# Fitting a minibinder to a putative pterin dehydratase

The target is a putative pterin-4-alpha-carbinolamine dehydratase from Flavobacteriia, possibly one domain of the full protein.

Target sequence: MEKLTEVQIAEKLKALPHWTFADGYLVSTFQFNDFKECFSAMSRIAFECESHGHHPDWSNRYNRLLIKLITHDAKGVTQKDFDLAGSIEECMISKG

The starting design is a helical minibinder of 89 residues: MSEREAQKRLLELALDFVRAARAGDEAAMERAFSAIFRFISENEPFYDPDVSKEEALAQLASFYEDVRLARAGKKKFPGGFYEAFGINQ

In silico complex, binder last:
């Protein structure tokens, strides 16, 4: 799995306007109405992680979820990170 | 336990719950949920100063009730919910 260049990342981020590239990670933050909705999303994201064989660094505080994606073996962001980010966005559509 | 380790542990517990739900194993689901409930009750870094721990735990219990209702066909959810938890519609 090859590390993407910053130009490639910038181009792919056009399809993911909620995400940014910072400090070598794809980063997004999500805020839900309450912990119930946040945890429901986290559980569905956990399923997507298993399906992709790839997992984020995440940080939850009550109704807030910070997600950071990187492919450690590539020492950078790869297509795997973008694929998982897309699936994570779909989890947010339902919120529930 | 560091905050990073706690957040990684939370992901692992969420996976255990999802796996139990997808297997249709209600006893395992209850055990996995109890583990999540206990973990959150014991790990202060997940709380918010404006929200009581008791309120956050009640919301977690409400989430588990939603999964139980969806499995029983008593509450409707988006298809991604059913797929994630292995619920036949």
């Amino acid at each position: 799995m090859e590390k993407l260049t910053e130009v490639q990342i910038a181009e792919k981020l056009k399809a993911l306007p909620h995400w940014t590239f910072a400090d070598g990670y794809l980063v997004s933050t999500f805020q839900f109405n309450d912990f119930k909705e946040c945890f429901s999303a986290m559980s569905r994201i956990a399923f997507e992680c298993e399906s992709h064989g790839h997992h984020p660094d995440w940080s939850n505080r009550y109704n807030r979820l910070l997600i950071k994606l990187i492919t450690h073996d590539a020492k950078g962001v790869t297509q795997k990170d973008f694929d998982l980010a897309g699936s994570i966005e779909e989890c947010m559509i339902s919120k529930g | 336990m560091s905050e990073r380790e706690a957040q990684k542990r939370l992901l692992e517990l969420a996976l255990d719950f999802v796996r139990a739900a997808r297997a249709g194993d209600e006893a395992a689901m209850e055990r996995a949920f109890s583990a999540i409930f206990r973990f959150i009750s014991e790990n202060e870094p997940f709380y918010d100063p404006d929200v009581s721990k008791e309120e956050a735990l009640a919301q977690l219990a409400s989430f588990y009730e939603d999964v139980r209702l969806a499995r029983a066909g008593k509450k409707k959810f988006p298809g991604g919910f059913y797929e994630a938890f292995g619920i036949n519609q």

The site follows a target helix bearing Phe35, Phe39 and Phe47, then crosses to a neighbouring stretch of strand and loop from His55 to Arg64. Every structure here is a model, and every effect on binding is computed from those models rather than measured. Each step makes substitutions in the working design, the best binder so far.

## Along the target's helix

Does changing Ile36 to Met and Gly80 to Asp compromise binding? Yes, severely, the prediction says. In the binder's helix 2, Met36 keeps isoleucine's contact with target Phe39, while Asp80 in helix 4 gains a salt bridge to target Arg44. Elsewhere, hydrogen bonds to the backbone of target Asn60 and Tyr62 disappear, perhaps outweighing the new charge pair.

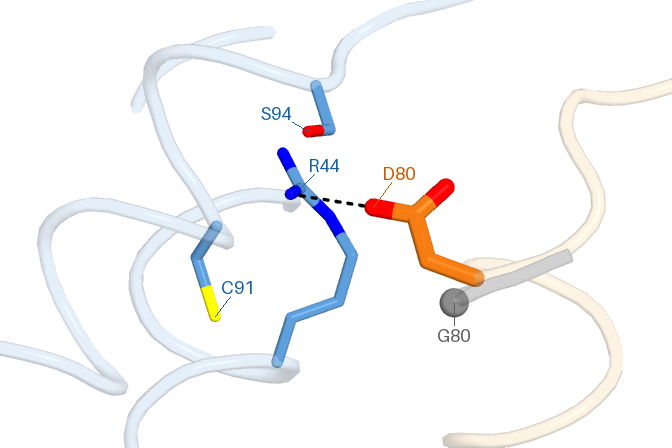
Gly80 to Asp near target Arg44, Cys91 and Ser94, with the old side chain gray, the new one orange and target residues blue. Each close-up shows one of several predicted models, with close polar atoms joined by dashes; a bond that most other predictions lack is treated as absent in the text.

Is Arg19 to Tyr with Val51 to Met an improvement? No, it is a predicted step backward. On helix 1, tyrosine rests against target Glu50 but cannot reproduce arginine's salt bridge. Met51, in a loop, meets target Tyr62 as valine did. Binder Gln59 and Leu60 also lose aromatic contacts, so the cause is uncertain.

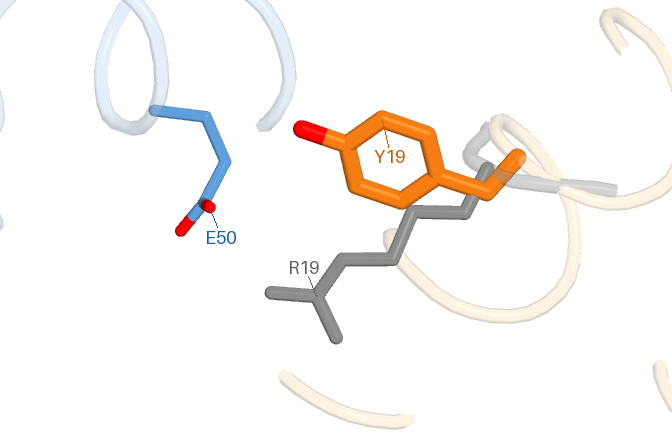
Arg19 to Tyr beside target Glu50.

Could Glu3 to Ala with Ala84 to Leu be a favourable change? No, it is computed to be unfavourable. Ala3 gives up helix 1's salt bridge to target Arg61. In helix 4, Leu84 adds target Ser43 to alanine's partners, Arg44 and Phe47, but binder Glu83 slips off Phe47, possibly crowded by its larger neighbour.

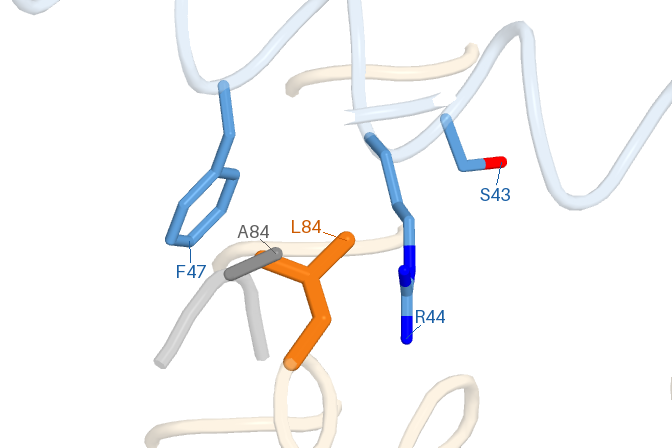
Ala84 to Leu among target Ser43, Arg44 and Phe47.

Would one anticipate weaker binding from Ala14 to Gly with Phe81 to Gln? Yes, much weaker binding is expected. Ala14 in helix 1 only grazes target Ala46, and glycine loses even that. Position 81 in helix 4 brushes target Ser40 and Arg44 either way. Such faint contacts explain little, though glycine can destabilize a helix and Phe81 may support the binder's fold.

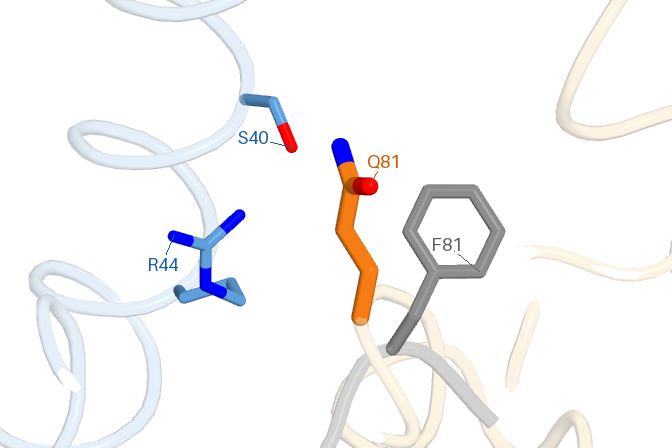
Phe81 to Gln near target Ser40 and Arg44, with the old binder laid onto the new pose.

Do Leu10 to Met and Phe63 to Val hurt binding? Yes, the predicted loss is large. Position 10 in helix 1 switches from target Met42 to Phe39. In helix 3, Phe63 lay against target Phe39 and Ser40, whereas valine reaches only Lys36. Removing the ring plausibly leaves a hydrophobic patch poorly covered.

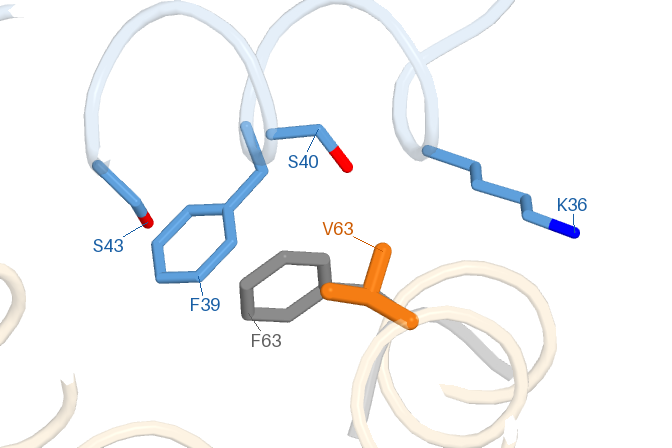
Phe63 to Val with target Lys36, Phe39, Ser40 and Ser43.

Does Leu11 to Trp with Lys76 to Arg improve on the working design? No, the modelled binding is worse. Leu11 in helix 1 nestles against target Ala46, His55 and Trp58, and tryptophan extends to Cys49 and Pro56 as well. Loop position 76 makes no lasting contact with either side chain. The contacts don't explain the decline, but touching more residues need not mean fitting better.

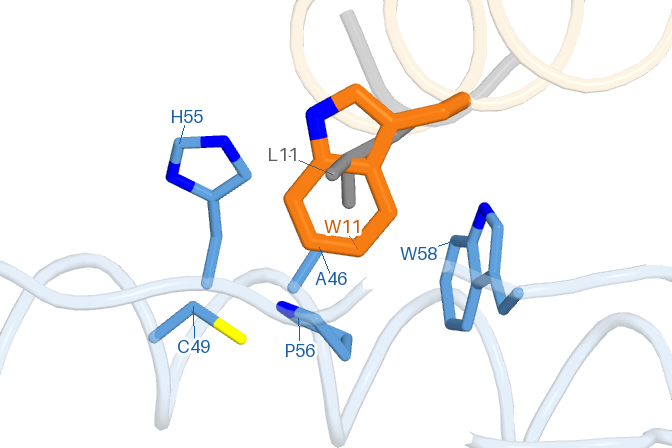
Leu11 to Trp among target Ala46, Cys49, His55, Pro56 and Trp58.

Might Ile36 to Phe with Phe81 to Leu be favourable? No, it is strongly unfavourable in the prediction. Phe36 still meets target Phe39, and Leu81 remains at the fringe of target Ser40 and Arg44. However, binder Gln59 and Ser62 lose packing against target Lys36, suggesting that the redistributed bulk disturbs helix 3.

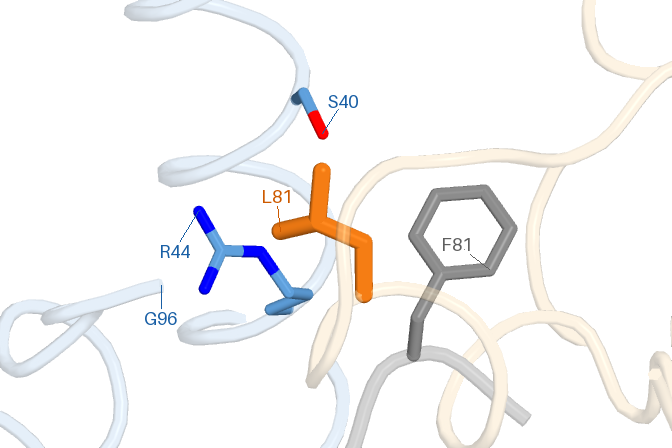
Phe81 to Leu near target Ser40, Arg44 and Gly96.

## The strand edge and the patch around Tyr62

Should we expect Phe46 to His with Ala84 to Ile to bind less well? Yes, weaker binding is anticipated. The binder's loop loses its backbone hydrogen bond from position 46 to target Tyr62, with histidine merely skimming Arg61. Like leucine before it, Ile84 reaches target Ser43 while binder Glu83 leaves Phe47, hinting that this spot suits something small.

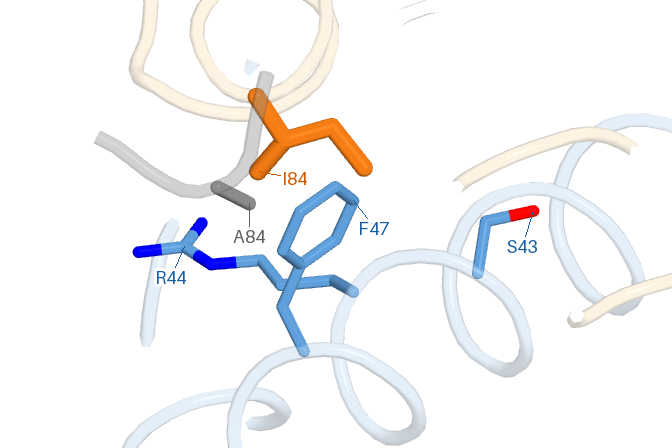
Ala84 to Ile among target Ser43, Arg44 and Phe47.

Is binding compromised by Gln7 to Leu with Ile40 to Asn? Yes, heavily, according to the model. Gln7 in helix 1 hydrogen bonds along the target strand at Trp58 and Asn60; leucine keeps the packing on Trp58 and Ser59 but neither bond. In helix 2, polar Asn40 nearly loses isoleucine's contact with target Phe35. Both changes plausibly put the wrong chemistry against their partners.

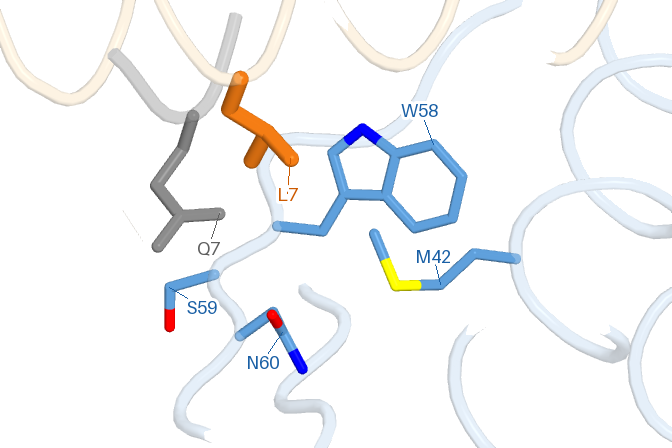
Gln7 to Leu with target Met42, Trp58, Ser59 and Asn60.

Is Ala56 to Gln with Glu83 to Gln an improvement? Yes, a large predicted one, and this becomes the working design. In helix 3, alanine touched only target Tyr62, while the longer Gln56 also reaches Phe35. Gln83 in helix 4 has less contact with target Phe47 but sheds a negative charge near an acidic stretch of the target. Either could contribute, and the pair prevails even though binder Gln59 loses a hydrogen bond to target Lys36.

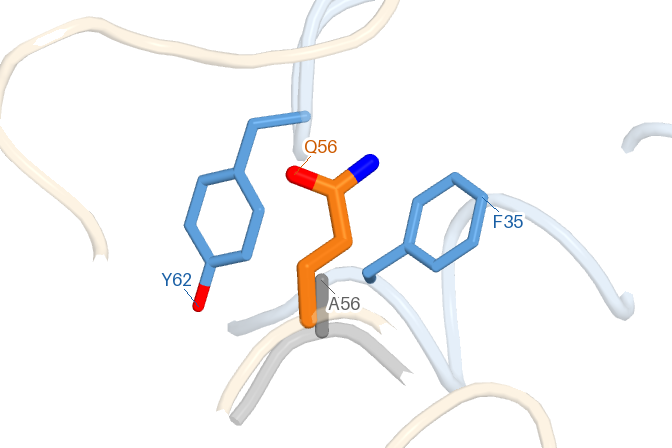
Ala56 to Gln beside target Phe35 and Tyr62.

Would Ile36 to Glu with Gln59 to Arg be a favourable change? No, predicted binding falls sharply, and no reliable pose emerges. Ile36 had lain against target Phe39. Gln59 in helix 3 had fitted among target Asp34, Phe35, Lys36 and Tyr62, hydrogen bonding to Tyr62 and the Phe35 backbone. Charged side chains may suit neither setting, though the new contacts are unknown.

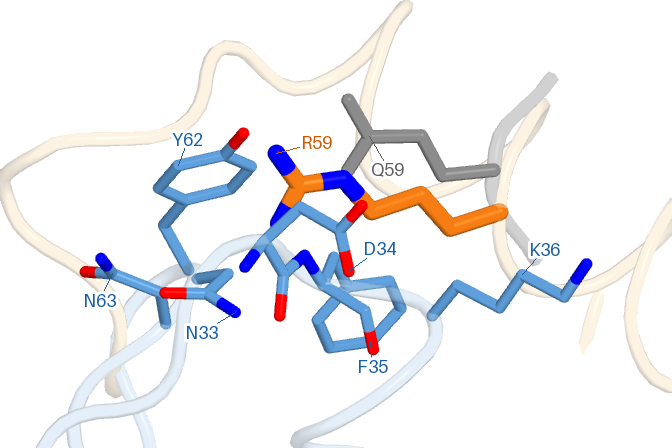
Gln59 to Arg near target Asp34, Phe35, Lys36 and Tyr62, with the variant laid onto the earlier design's pose.

Would one anticipate poorer binding from Gln56 to Tyr with Gln59 to Met? Yes, far poorer binding is predicted, again without a trustworthy placement. Both glutamines had contacted target Phe35 and Tyr62. Methionine lacks the amide for Gln59's hydrogen bonds, and tyrosine may be too bulky next to it.

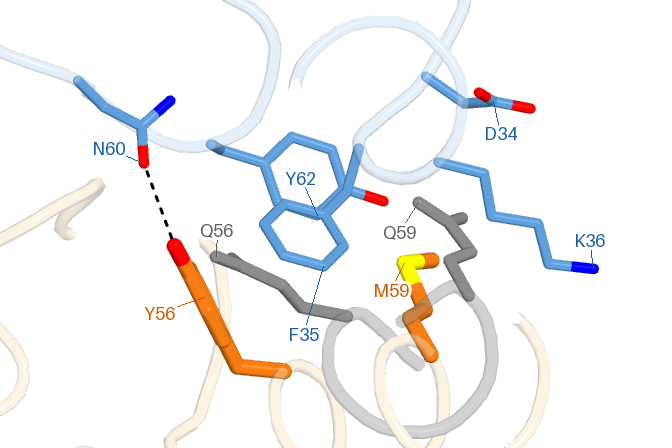
Gln59 to Met and Gln56 to Tyr near target Asp34, Phe35, Lys36, Asn60 and Tyr62.

Do Asp48 to Phe and Leu60 to Tyr compromise binding? Yes, greatly in the model, which cannot settle on how the variant docks. Loop residue Asp48 had touched target Tyr62 and formed a salt bridge with Arg64, which phenylalanine cannot do. Leu60 in helix 3 had fitted against target Phe35 and Phe39, where tyrosine may lack room.

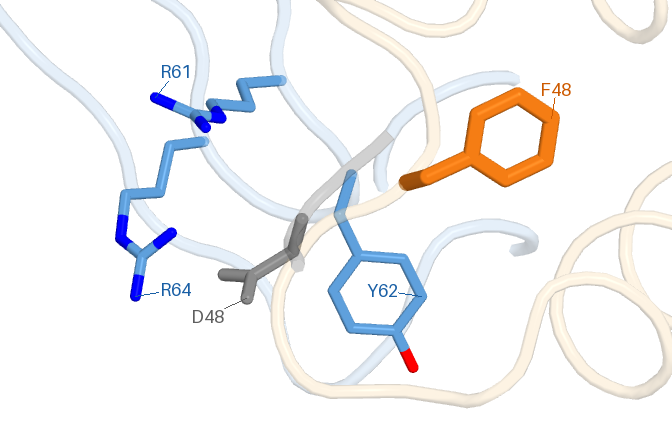
Asp48 to Phe near target Arg61, Tyr62 and Arg64, with the variant laid onto the earlier design's pose.

## Around His55 and the target's phenylalanines

Is Arg19 to Val with Phe63 to Tyr an advance? No, it is predicted to be on par, so the working design stays. Val19 trades the salt bridge with target Glu50 for simple packing. Tyr63 preserves the ring's contacts with target Phe39 and Ser40 and adds a hydrogen bond to Ser43. A loss and a gain may cancel, or both may matter little.

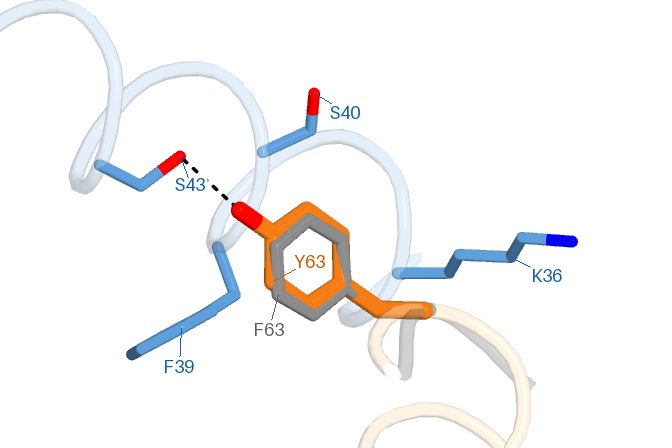
Phe63 to Tyr with target Lys36, Phe39, Ser40 and Ser43.

Could Leu15 to Glu with Gln83 to Lys be favourable? Yes, it is computed to be favourable, and both substitutions join the working design. In helix 1, Glu15 retains leucine's contact with target Ala46 and adds a hydrogen bond to His55. Lys83 lays its long side chain against target Phe47, which glutamine hardly reached. Both look useful, but their shares cannot be separated.

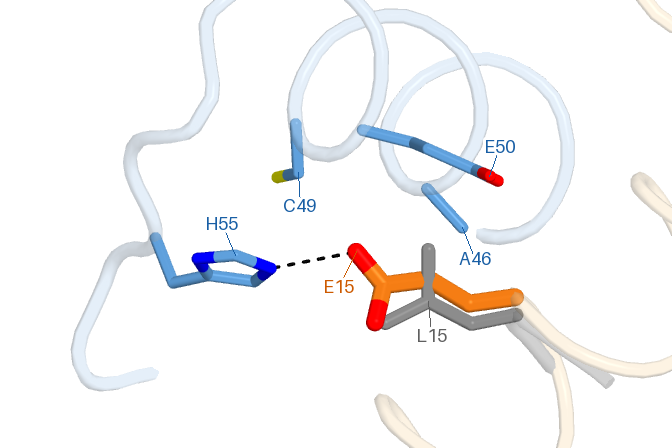
Leu15 to Glu among target Ala46, Cys49, Glu50 and His55.

Should Glu15 to Asp with Tyr47 to Leu be expected to bind less well? Yes, the anticipated drop is large. The shorter Asp15 loses target Ala46 and His55 and sits against the like-charged Glu50. Binder loop position 47 only skims target Arg61 before and after. Reach therefore seems important at position 15, though the tyrosine may also have supported its loop.

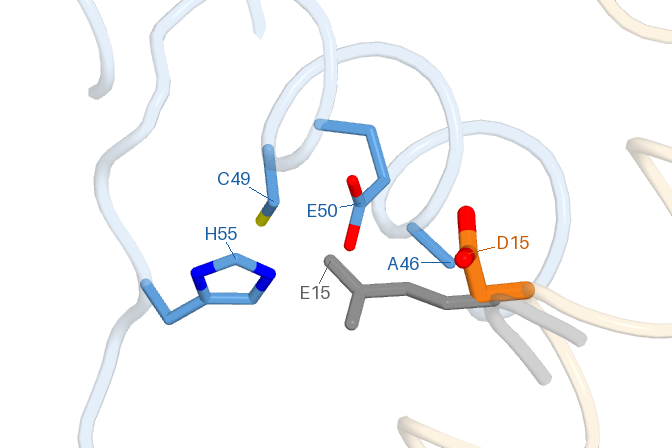
Glu15 to Asp among target Ala46, Cys49, Glu50 and His55.

Does Gln7 to Met with Lys83 to Glu weaken binding? Yes, the computed penalty is large. Met7 keeps its packing along the target strand and the backbone hydrogen bond with Trp58, but, like leucine, loses the bond to Asn60. Glu83 largely lets go of target Phe47 and restores a negative charge. Either loss could be responsible.

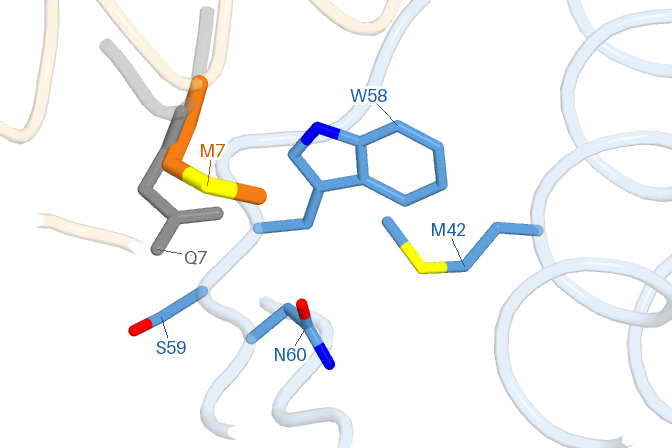
Gln7 to Met with target Met42, Trp58, Ser59 and Asn60.

Is Leu60 to Thr with Phe81 to Tyr an improvement? No, it is a long step backward in the prediction. Small, polar Thr60 loses target Phe39 and scarcely reaches Phe35. Tyr81 makes firmer contact with target Arg44 than phenylalanine did, which apparently cannot make up for the lost hydrophobic cover.

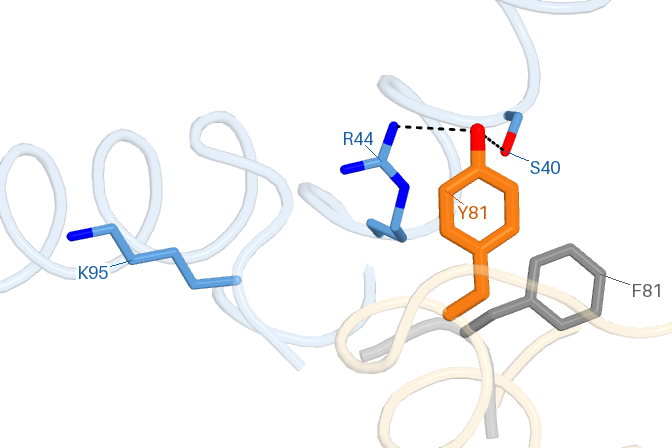
Phe81 to Tyr near target Ser40, Arg44 and Lys95.

Might Phe63 to Val with Lys83 to Ala be a favourable change? No, it is modelled as highly unfavourable. Val63 touches target Lys36 and Phe39 but gives up Ser40, while Ala83 no longer reaches target Phe47. Both variants carrying Val63 fare badly, consistent with a need for a ring here, though neither tests it alone.

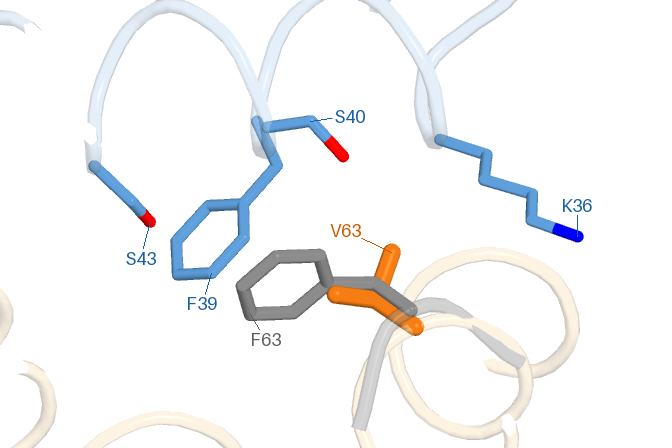
Phe63 to Val with target Lys36, Phe39, Ser40 and Ser43.

## What this surface asks of a binder

The best design overall carries Leu15 to Glu, Ala56 to Gln and Glu83 to Lys, the last by way of glutamine. It is predicted to bind far better than the start, with a confidently modelled interface.

Final sequence: MSEREAQKRLLELAEDFVRAARAGDEAAMERAFSAIFRFISENEPFYDPDVSKEEQLAQLASFYEDVRLARAGKKKFPGGFYKAFGINQ

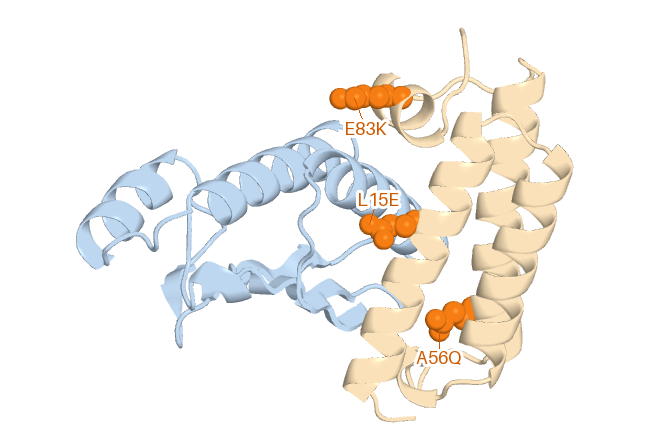
The final complex, with the target pale blue, the binder pale orange and side chains that differ from the start as orange spheres.

Because substitutions came in pairs, preferences at single positions are inferences. The predictions favour well-fitted hydrophobic cover over target Phe35 and Phe39: isoleucines at binder positions 36 and 40, leucine at 60 and an aromatic ring at 63. Binder Leu11 suits the hollow by target Ala46 and Trp58, while a long Lys83 and small Ala84 suit target Phe47.

Around those contacts, the models favour polar side chains with the right reach. Binder Gln7 bonds to the target strand, Glu15 reaches target His55, Gln56 and Gln59 fit between target Phe35 and Tyr62, and Asp48 pairs with target Arg64.

The predictions argue against removing the amides at binder positions 7 and 59, shrinking 60 or 63, enlarging 11 or 84, and placing aspartate at 15 or glutamate at 83. They also favour leaving binder Phe81 alone despite its faint contact with the target. Above all, they favour new contacts that leave the existing packing and hydrogen bonds largely in place.